The target is the ribonuclease VapC from Actinomycetes.

Target sequence: MRGILDTSVVIATDVGPLDGELAISAATLAELHFGVLVARGRATRAERLRRLSLLQRRFDALPVDESVAASYGELAAAVVEAGRQPRARTMDLLIAATAHAHSARLYTRNPADLVGLDDLVEVVQA

Starting minibinder sequence: MSDEYSPSGKLLWVSEASAPEFFRLLRDLGELYGPNAPNFPNPSPERQRVILEALAEIGRRRQ

Modelled complex:
Amino acid sequence: MRGILDTSVVIATDVGPLDGELAISAATLAELHFGVLVARGRATRAERLRRLSLLQRRFDALPVDESVAASYGELAAAVVEAGRQPRARTMDLLIAATAHAHSARLYTRNPADLVGLDDLVEVVQA
Amino acid sequence: MSDEYSPSGKLLWVSEASAPEFFRLLRDLGELYGPNAPNFPNPSPERQRVILEALAEIGRRRQ
């Protein structure tokens, strides 16, 4: 069984062990790098970069490739059918699309943010 | 279950053997982001544009 951690789980400090094979999306890495660049103060920015670099030294993220792009289109269409705007949650949808493309669960702290996708992605609260 | 590695030799899919190190590094990282996380990963529309521009720049650097 495979699971993708969304960014909320990646930055949580109280998540226990999760079963199966685990990965993160390149969209999560983009959000973490954004967090480095917008950090208030040089010391905070340097420390965030230092810790992110330690993670990236050992771990890669799943890329946003053609299969993830196709999955994104399918999930975005489902969001439109539910009466919502897919561009309001673009990064969430890219992460969910990564899970869909890999037939993986999506672990999140905020499953309510992904309402309408249950038929396409197994969303699990972590 | 065994870890799966990317072409760069880094862990791509983390199994039970590497999970303790994975979660330790995630916890250390999260301590620096936690208090500022209530809108993360759901940034405002303006912040979404900034993130998407950063992602596009990463893609251009691969060329």
């Amino acid at each position: 069984m495979r699971g993708i951690l969304d960014t909320s789980v990646v930055i949580a400090t109280d998540v226990g062990p999760l079963d199966g094979e685990l990965a993160i999306s390149a969209a999560t890495l983009a959000e973490l790098h954004f967090g480095v660049l917008v950090a208030r103060g040089r010391a905070t920015r340097a420390e965030r970069l230092r810790r992110l670099s330690l993670l990236q030294r050992r771990f890669d993220a799943l890329p946003v490739d053609e299969s993830v792009a196709a999955s994104y289109g399918e999930l975005a269409a489902a969001v439109v059918e539910a009466g919502r705007q897919p561009r309001a949650r673009t990064m969430d949808l890219l992460i969910a699309a990564t899970a869909h493309a890999h037939s993986a669960r999506l672990y999140t702290r905020n499953p309510a943010d992904l309402v309408g996708l249950d038929d396409l992605v197994e969303v699990v609260q972590a | 279950m065994s870890d799966e590695y990317s072409p760069s030799g880094k862990l791509l899919w983390v199994s039970e053997a590497s999970a303790p190190e994975f979660f330790r590094l995630l916890r250390d990282l999260g301590e620096l982001y936690g208090p500022n996380a209530p809108n993360f990963p759901n940034p405002s529309p303006e912040r979404q544009r900034v993130i998407l521009e950063a992602l596009a720049e990463i893609g251009r650097r691969r060329q």

Every structure and every effect on binding described here is computed, not measured.

## Mutant 1: Leu11 and Leu29

The predicted binding call for Leu11 to His with Leu29 to Asp is a loss. In the starting binder, Leu11 lies on a strand against target Phe59, while Leu29, in the first helix, nestles among target Leu32, Arg51 and Leu52. The mutant cannot be placed reliably, so its contacts are unknown. Burying polar groups in these largely greasy spots is a plausible cost, though either mutation could be responsible. The starting sequence remains the working design.

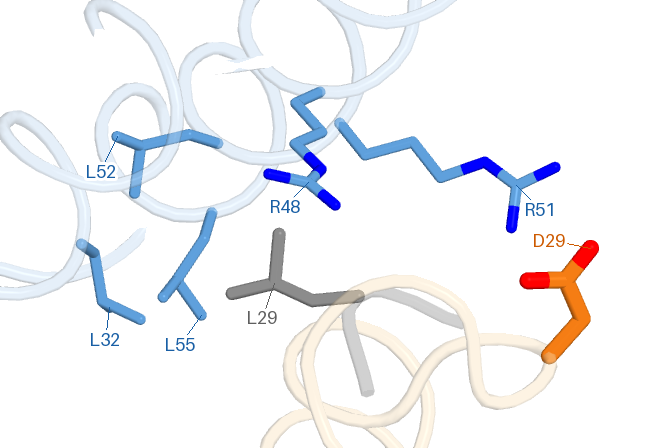
Leu29 to Asp is overlaid on the earlier pose near target Leu32, Arg51 and Leu52, with the old side chain gray, the new one orange and the target's residues blue. Throughout, dashed lines are the polar contacts of just the one model drawn; some don't hold up in repeat predictions, and the text doesn't count them.

## Mutant 2: Phe23 and Leu25

The computed verdict on Phe23 to Leu with Leu25 to Arg is essentially unchanged binding. Both sit in the binder's first helix. The smaller Leu23 keeps target Leu22 but no longer reaches Leu18. Binder Arg25 rests on target Leu55 and Phe59 as leucine does, probably using the hydrocarbon stem of its side chain. Neither mutation is kept.

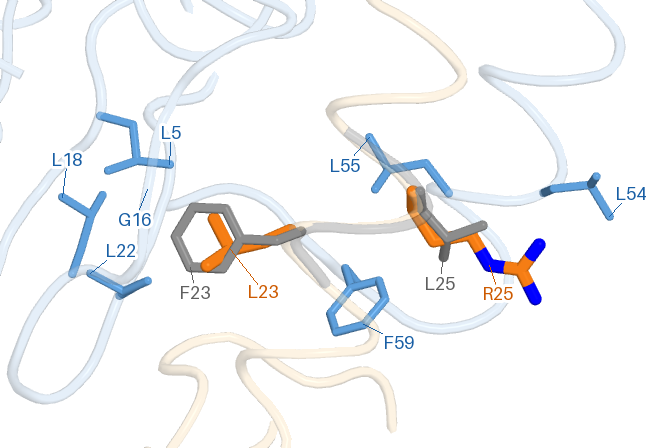
Phe23 to Leu and Leu25 to Arg appear with target Leu18, Leu22, Leu55 and Phe59.

## Mutant 3: Tyr33 and Phe40

In the model, Tyr33 to Met with Phe40 to Ile renders the binder about as sticky toward the target as before. Binder Met33 preserves the tyrosine's packing against target Ile11, Leu32, Gly35 and Arg48, but lacks its hydrogen bond to the Leu32 backbone. Binder position 40 trades target Thr7, Ile11 and Leu32 for Phe34, Met91 and a backbone hydrogen bond to Glu31. Gains and losses may cancel, and the working design stands.

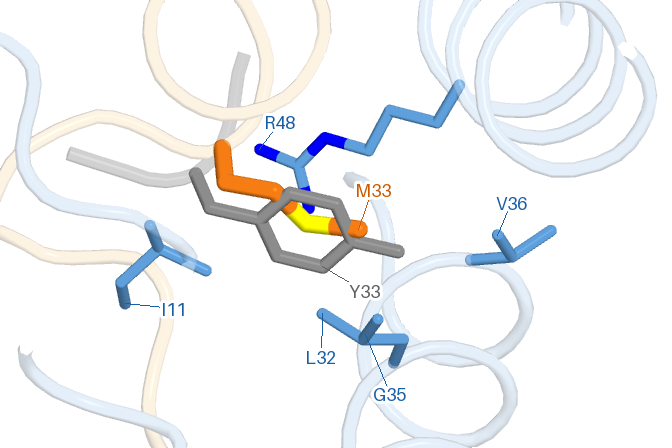
Tyr33 to Met is shown among target Ile11, Leu32, Gly35 and Arg48.

## Mutant 4: Ser8 and Trp13

If the binder is given Ser8 to Lys and Trp13 to His, it is expected to bind worse. Its loop residue Ser8 hydrogen-bonds to target Asp60, and its strand residue Trp13 covers a broad target patch including Ile4, Leu22, Ala23, Leu62 and His102. No dependable structure emerges for the mutant complex. A smaller, more polar histidine probably fills that patch poorly, but replacing the serine may also hurt. Both mutations are dropped.

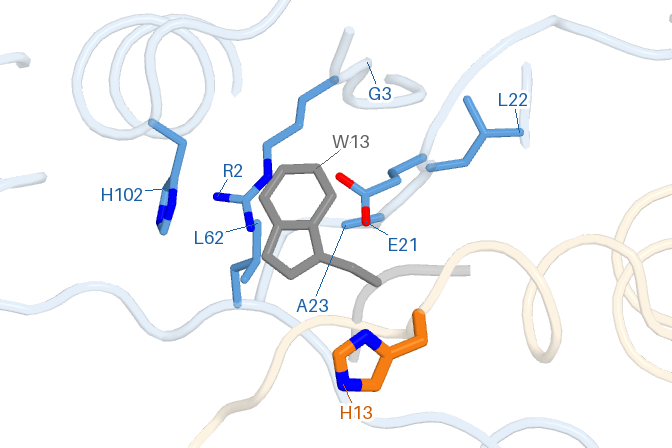
Trp13 to His is overlaid on the earlier pose beside target Leu22, Ala23, Leu62 and His102.

## Mutant 5: Leu12 and Gln48

For Leu12 to Ile with Gln48 to Trp, the predicted binding call is no real change. On the binder's strand, Ile12 keeps target Asp60 and Leu62 and adds Ala61. In its second helix, Trp48 replaces a hydrogen bond to the target Ala88 backbone with packing against Thr90 and Met91. The added contact brings no evident benefit, and neither mutation goes forward.

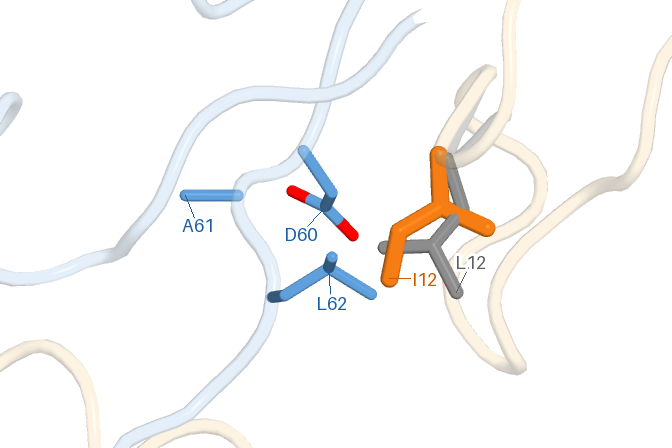
Leu12 to Ile is drawn with target Asp60, Ala61 and Leu62.

## Mutant 6: Leu12 and Phe22

The modelled verdict on Leu12 to Lys with Phe22 to Asp is reduced binding. In the working design, Leu12 leans on target Asp60 and Leu62, and Phe22 meets target Leu5 and Phe59. How the mutant would sit is uncertain. Charged groups give up water reluctantly, so placing them against hydrophobic residues may explain the loss, though the two effects cannot be separated. The pair is discarded.

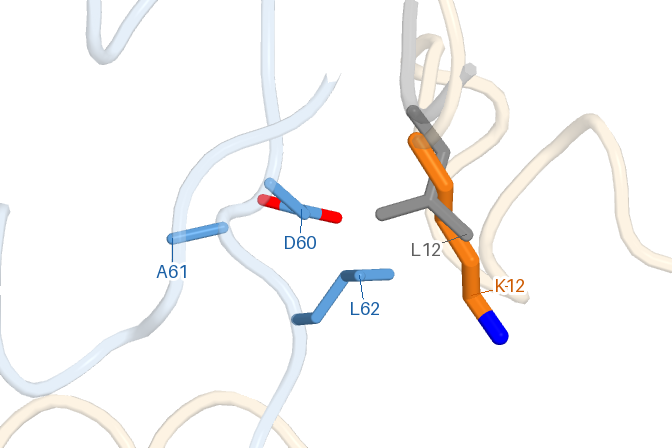
Leu12 to Lys appears beside target Asp60, Ala61 and Leu62.

## Mutant 7: Arg47 and Ala54

Together, Arg47 to His and Ala54 to Ile are predicted to render the binder far stickier toward the target. Both lie in its second helix, where position 47 touches target Phe34 before and after. Binder Ala54 makes no consistent contact, whereas Ile54 reaches Ala30, His33 and Phe34 on a target helix. Nearby, binder Leu55 picks up target Val64, and binder Ile58 picks up target Leu29. Filling a gap with a larger nonpolar side chain is a likely explanation, although neither mutation is tested alone. Both enter the working design.

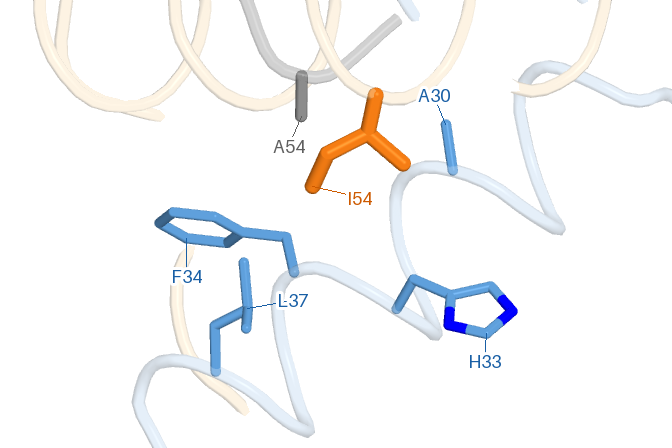
Ala54 to Ile is shown with target Ala30, His33, Phe34 and Leu37.

## Mutant 8: Arg27 and Glu31

Given Arg27 to Asp and Glu31 to Pro, the binder is expected to bind much as before. Its Arg27 rests on target Thr13, while Asp27 only grazes target Ala12. Binder Pro31 touches Thr13 instead of forming the glutamate's salt bridge with target Arg51. Proline often strains a helix, so the result suggests a forgiving part of the interface. Neither mutation is retained.

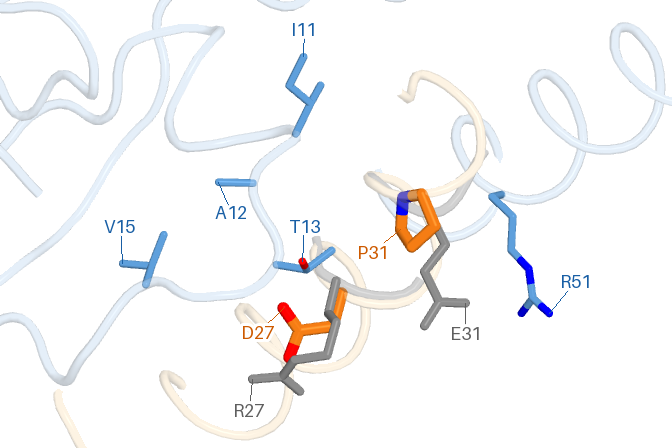
Arg27 to Asp and Glu31 to Pro appear near target Ala12, Thr13 and Arg51.

## Mutant 9: Leu11

The computed binding call for Leu11 to Ile is a gain. Either binder residue makes backbone hydrogen bonds with target Arg58 and Asp60 and lies against Phe59, so the contacts do not explain the difference. Isoleucine branches close to the backbone and generally favors strands, which might steady this pairing. Ile11 joins the working design.

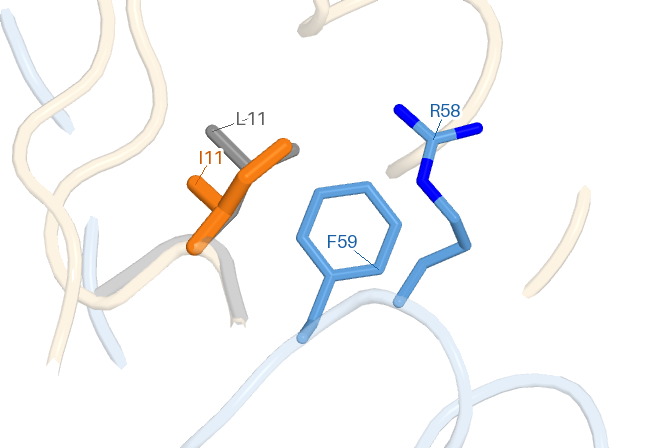
Leu11 to Ile is drawn beside target Arg58 and Phe59.

## Mutant 10: Phe40 and Pro41

The predicted verdict on Phe40 to Ile with Pro41 to Leu is improved binding. At the end of the binder's first helix, Phe40 touches target Ile11 and Pro41 hardly reaches the target. Afterward, Ile40 sits against target Glu31 and Gly35, while Leu41 covers target Thr7, Ser8 and Ile11. The pair seems to spread nonpolar contact more widely. Ile40 also appears in mutant 3 without a predicted gain, but in different company, so the leucine cannot take sole credit. Both mutations are carried forward.

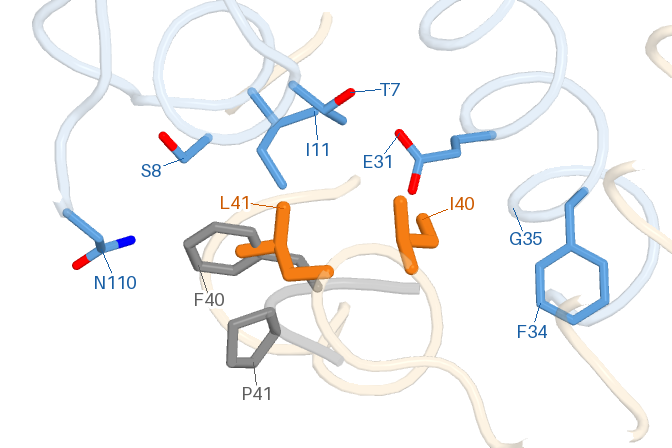
Phe40 to Ile and Pro41 to Leu are shown with target Thr7, Ser8, Ile11, Glu31 and Gly35.

## Mutant 11: Phe23 and Arg62

As modelled, Phe23 to Leu with Arg62 to Lys leaves the binder neither clearly more nor less sticky. Its Leu23 holds on to target Leu22 but lets go of the loop from Val15 to Leu18, again suggesting that the ring is dispensable. Binder Lys62 preserves the positive charge, the salt bridge with target Asp60 and the hydrogen bond to the Ala61 backbone. The working design stays as it is.

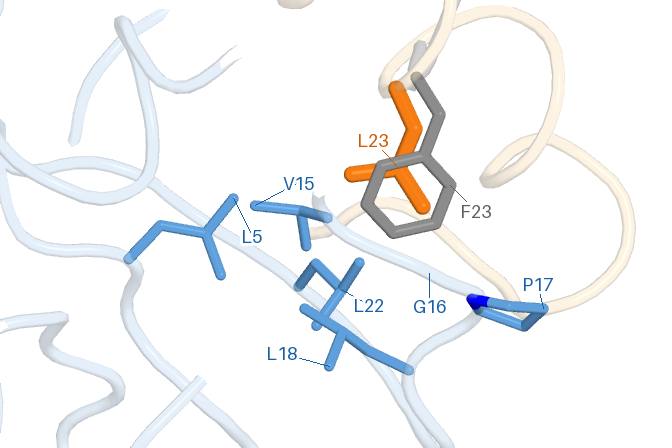
Phe23 to Leu appears with target Leu5, Val15 through Leu18, and Leu22.

## Mutant 12: Phe22 and Glu31

If the binder receives Phe22 to Tyr and Glu31 to His, it is predicted to bind about equally well. Its Tyr22 keeps target Phe59 but loses Leu5 and Leu55, and its His31 touches target Thr13 in place of the Arg51 salt bridge. Set beside the aspartate of mutant 6, this suggests that an aromatic ring at binder position 22 preserves enough packing. Neither mutation is adopted.

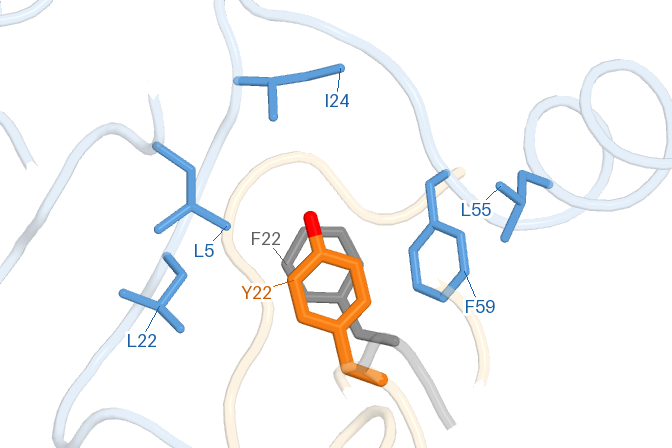
Phe22 to Tyr is shown among target Leu5, Leu55 and Phe59.

## Mutant 13: Arg27 and His47

The modelled binding call for Arg27 to Asp with His47 to Gln is no appreciable change. In the current working design, Arg27 lies against target Val15 and hydrogen-bonds to its backbone, whereas Asp27 merely brushes target Ala12 and Thr13. Binder Gln47 meets target Phe34, as histidine and arginine do, so that contact appears undemanding. Both mutations are set aside.

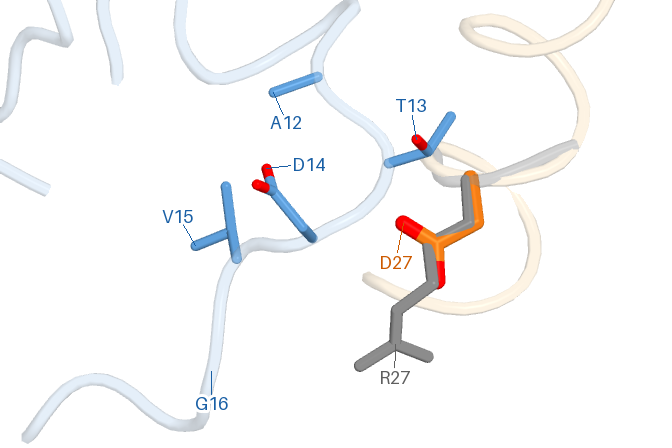
Arg27 to Asp is drawn beside the target stretch from Ala12 to Gly16.

## Mutant 14: Lys10 and Ile58

For Lys10 to Arg with Ile58 to Phe, the computed verdict is roughly unchanged binding. On the binder's strand, Arg10 adds a salt bridge with target Asp60. In its second helix, Phe58 keeps target Leu29 and Ala30 and adds His33. Contacts with target Val15 are lost elsewhere, which may offset these additions. Neither mutation is kept.

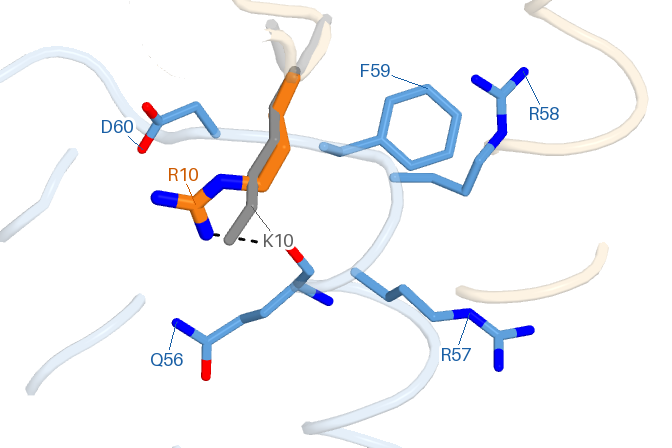
Lys10 to Arg appears alongside target Gln56 through Asp60.

## Mutant 15: Glu31 and Asn42

In the prediction, Glu31 to Asp with Asn42 to Gln leaves the binder about as sticky as the working design. Its shorter Asp31 loses the salt bridge with target Arg51, and its loop residue Gln42 only skims target Arg89, to which the asparagine hydrogen-bonds. These polar links may be worth little because water competes for them. The working design is unchanged.

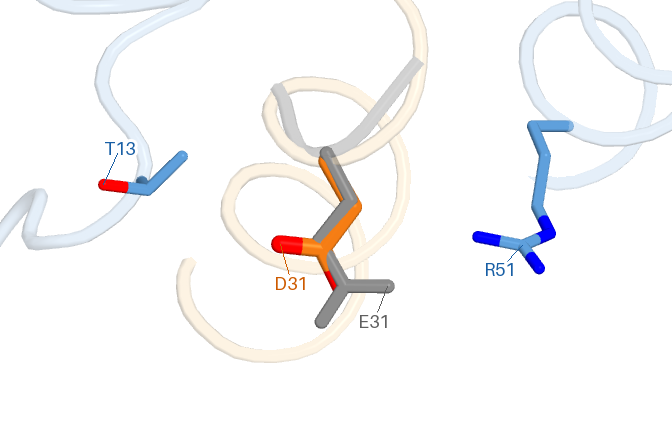
Glu31 to Asp is shown with target Thr13 and Arg51.

## Mutant 16: Met1 and Asn36

If the binder is given Met1 to Val and Asn36 to Asp, it is expected to bind better. Its Met1 has no settled contact, while Val1 rests on target Glu21. In its first helix, Asn36 scarcely reaches target Arg48, but Asp36 lies against that arginine and forms a salt bridge. Binder Leu41 also gains a backbone hydrogen bond to target Arg89. Charge pairing and added packing could each contribute, and both mutations are kept.

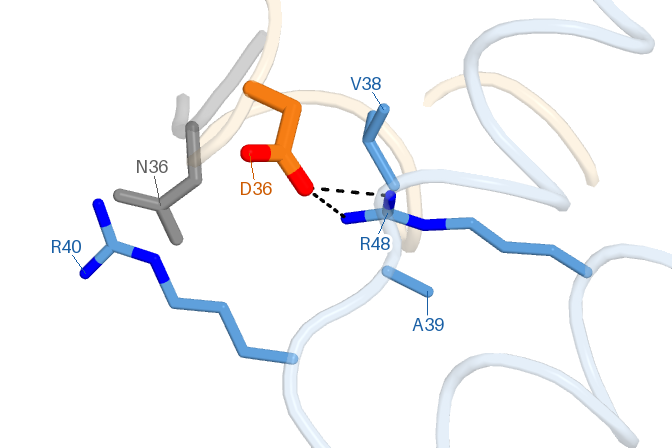
Asn36 to Asp is drawn near target Val38, Ala39, Arg40 and Arg48.

## The resulting design

Mutant 16 ranks best overall and is predicted to bind far better than the start. It carries Met1 to Val, Leu11 to Ile, Asn36 to Asp, Phe40 to Ile, Pro41 to Leu, Arg47 to His and Ala54 to Ile.

Final sequence: VSDEYSPSGKILWVSEASAPEFFRLLRDLGELYGPDAPNILNPSPEHQRVILEILAEIGRRRQ

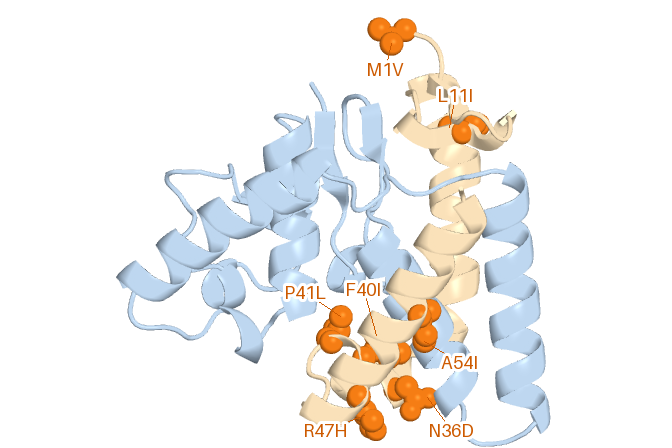
The whole final complex shows the target in pale blue, the binder in pale orange and the side chains that differ from the start as orange spheres.

## What this target wants

The predictions favor a binder strand that pairs with the target backbone at Arg58, Asp60 and Leu22. On that strand they favor isoleucine at 11, leucine or isoleucine at 12 and a broad tryptophan at 13.

In the binder's first helix, they favor an aromatic residue at 22 against target Phe59, leucine at 29, and aliphatic side chains at 40 and 41. Aspartate at 36, facing target Arg48, is favored together with valine at 1. In the second helix, the largest predicted gain comes with isoleucine at 54 against target Ala30, His33 and Phe34, accompanied by histidine at 47, where glutamine also appears acceptable.

Binder positions 23, 27 and 31 tolerate the replacements tried, and an extra salt bridge does not reliably improve predicted binding. What the predictions disfavor, though always in paired mutations, is putting charged or polar side chains in place of the binder's hydrophobic residues at 11, 12, 13, 22 and 29.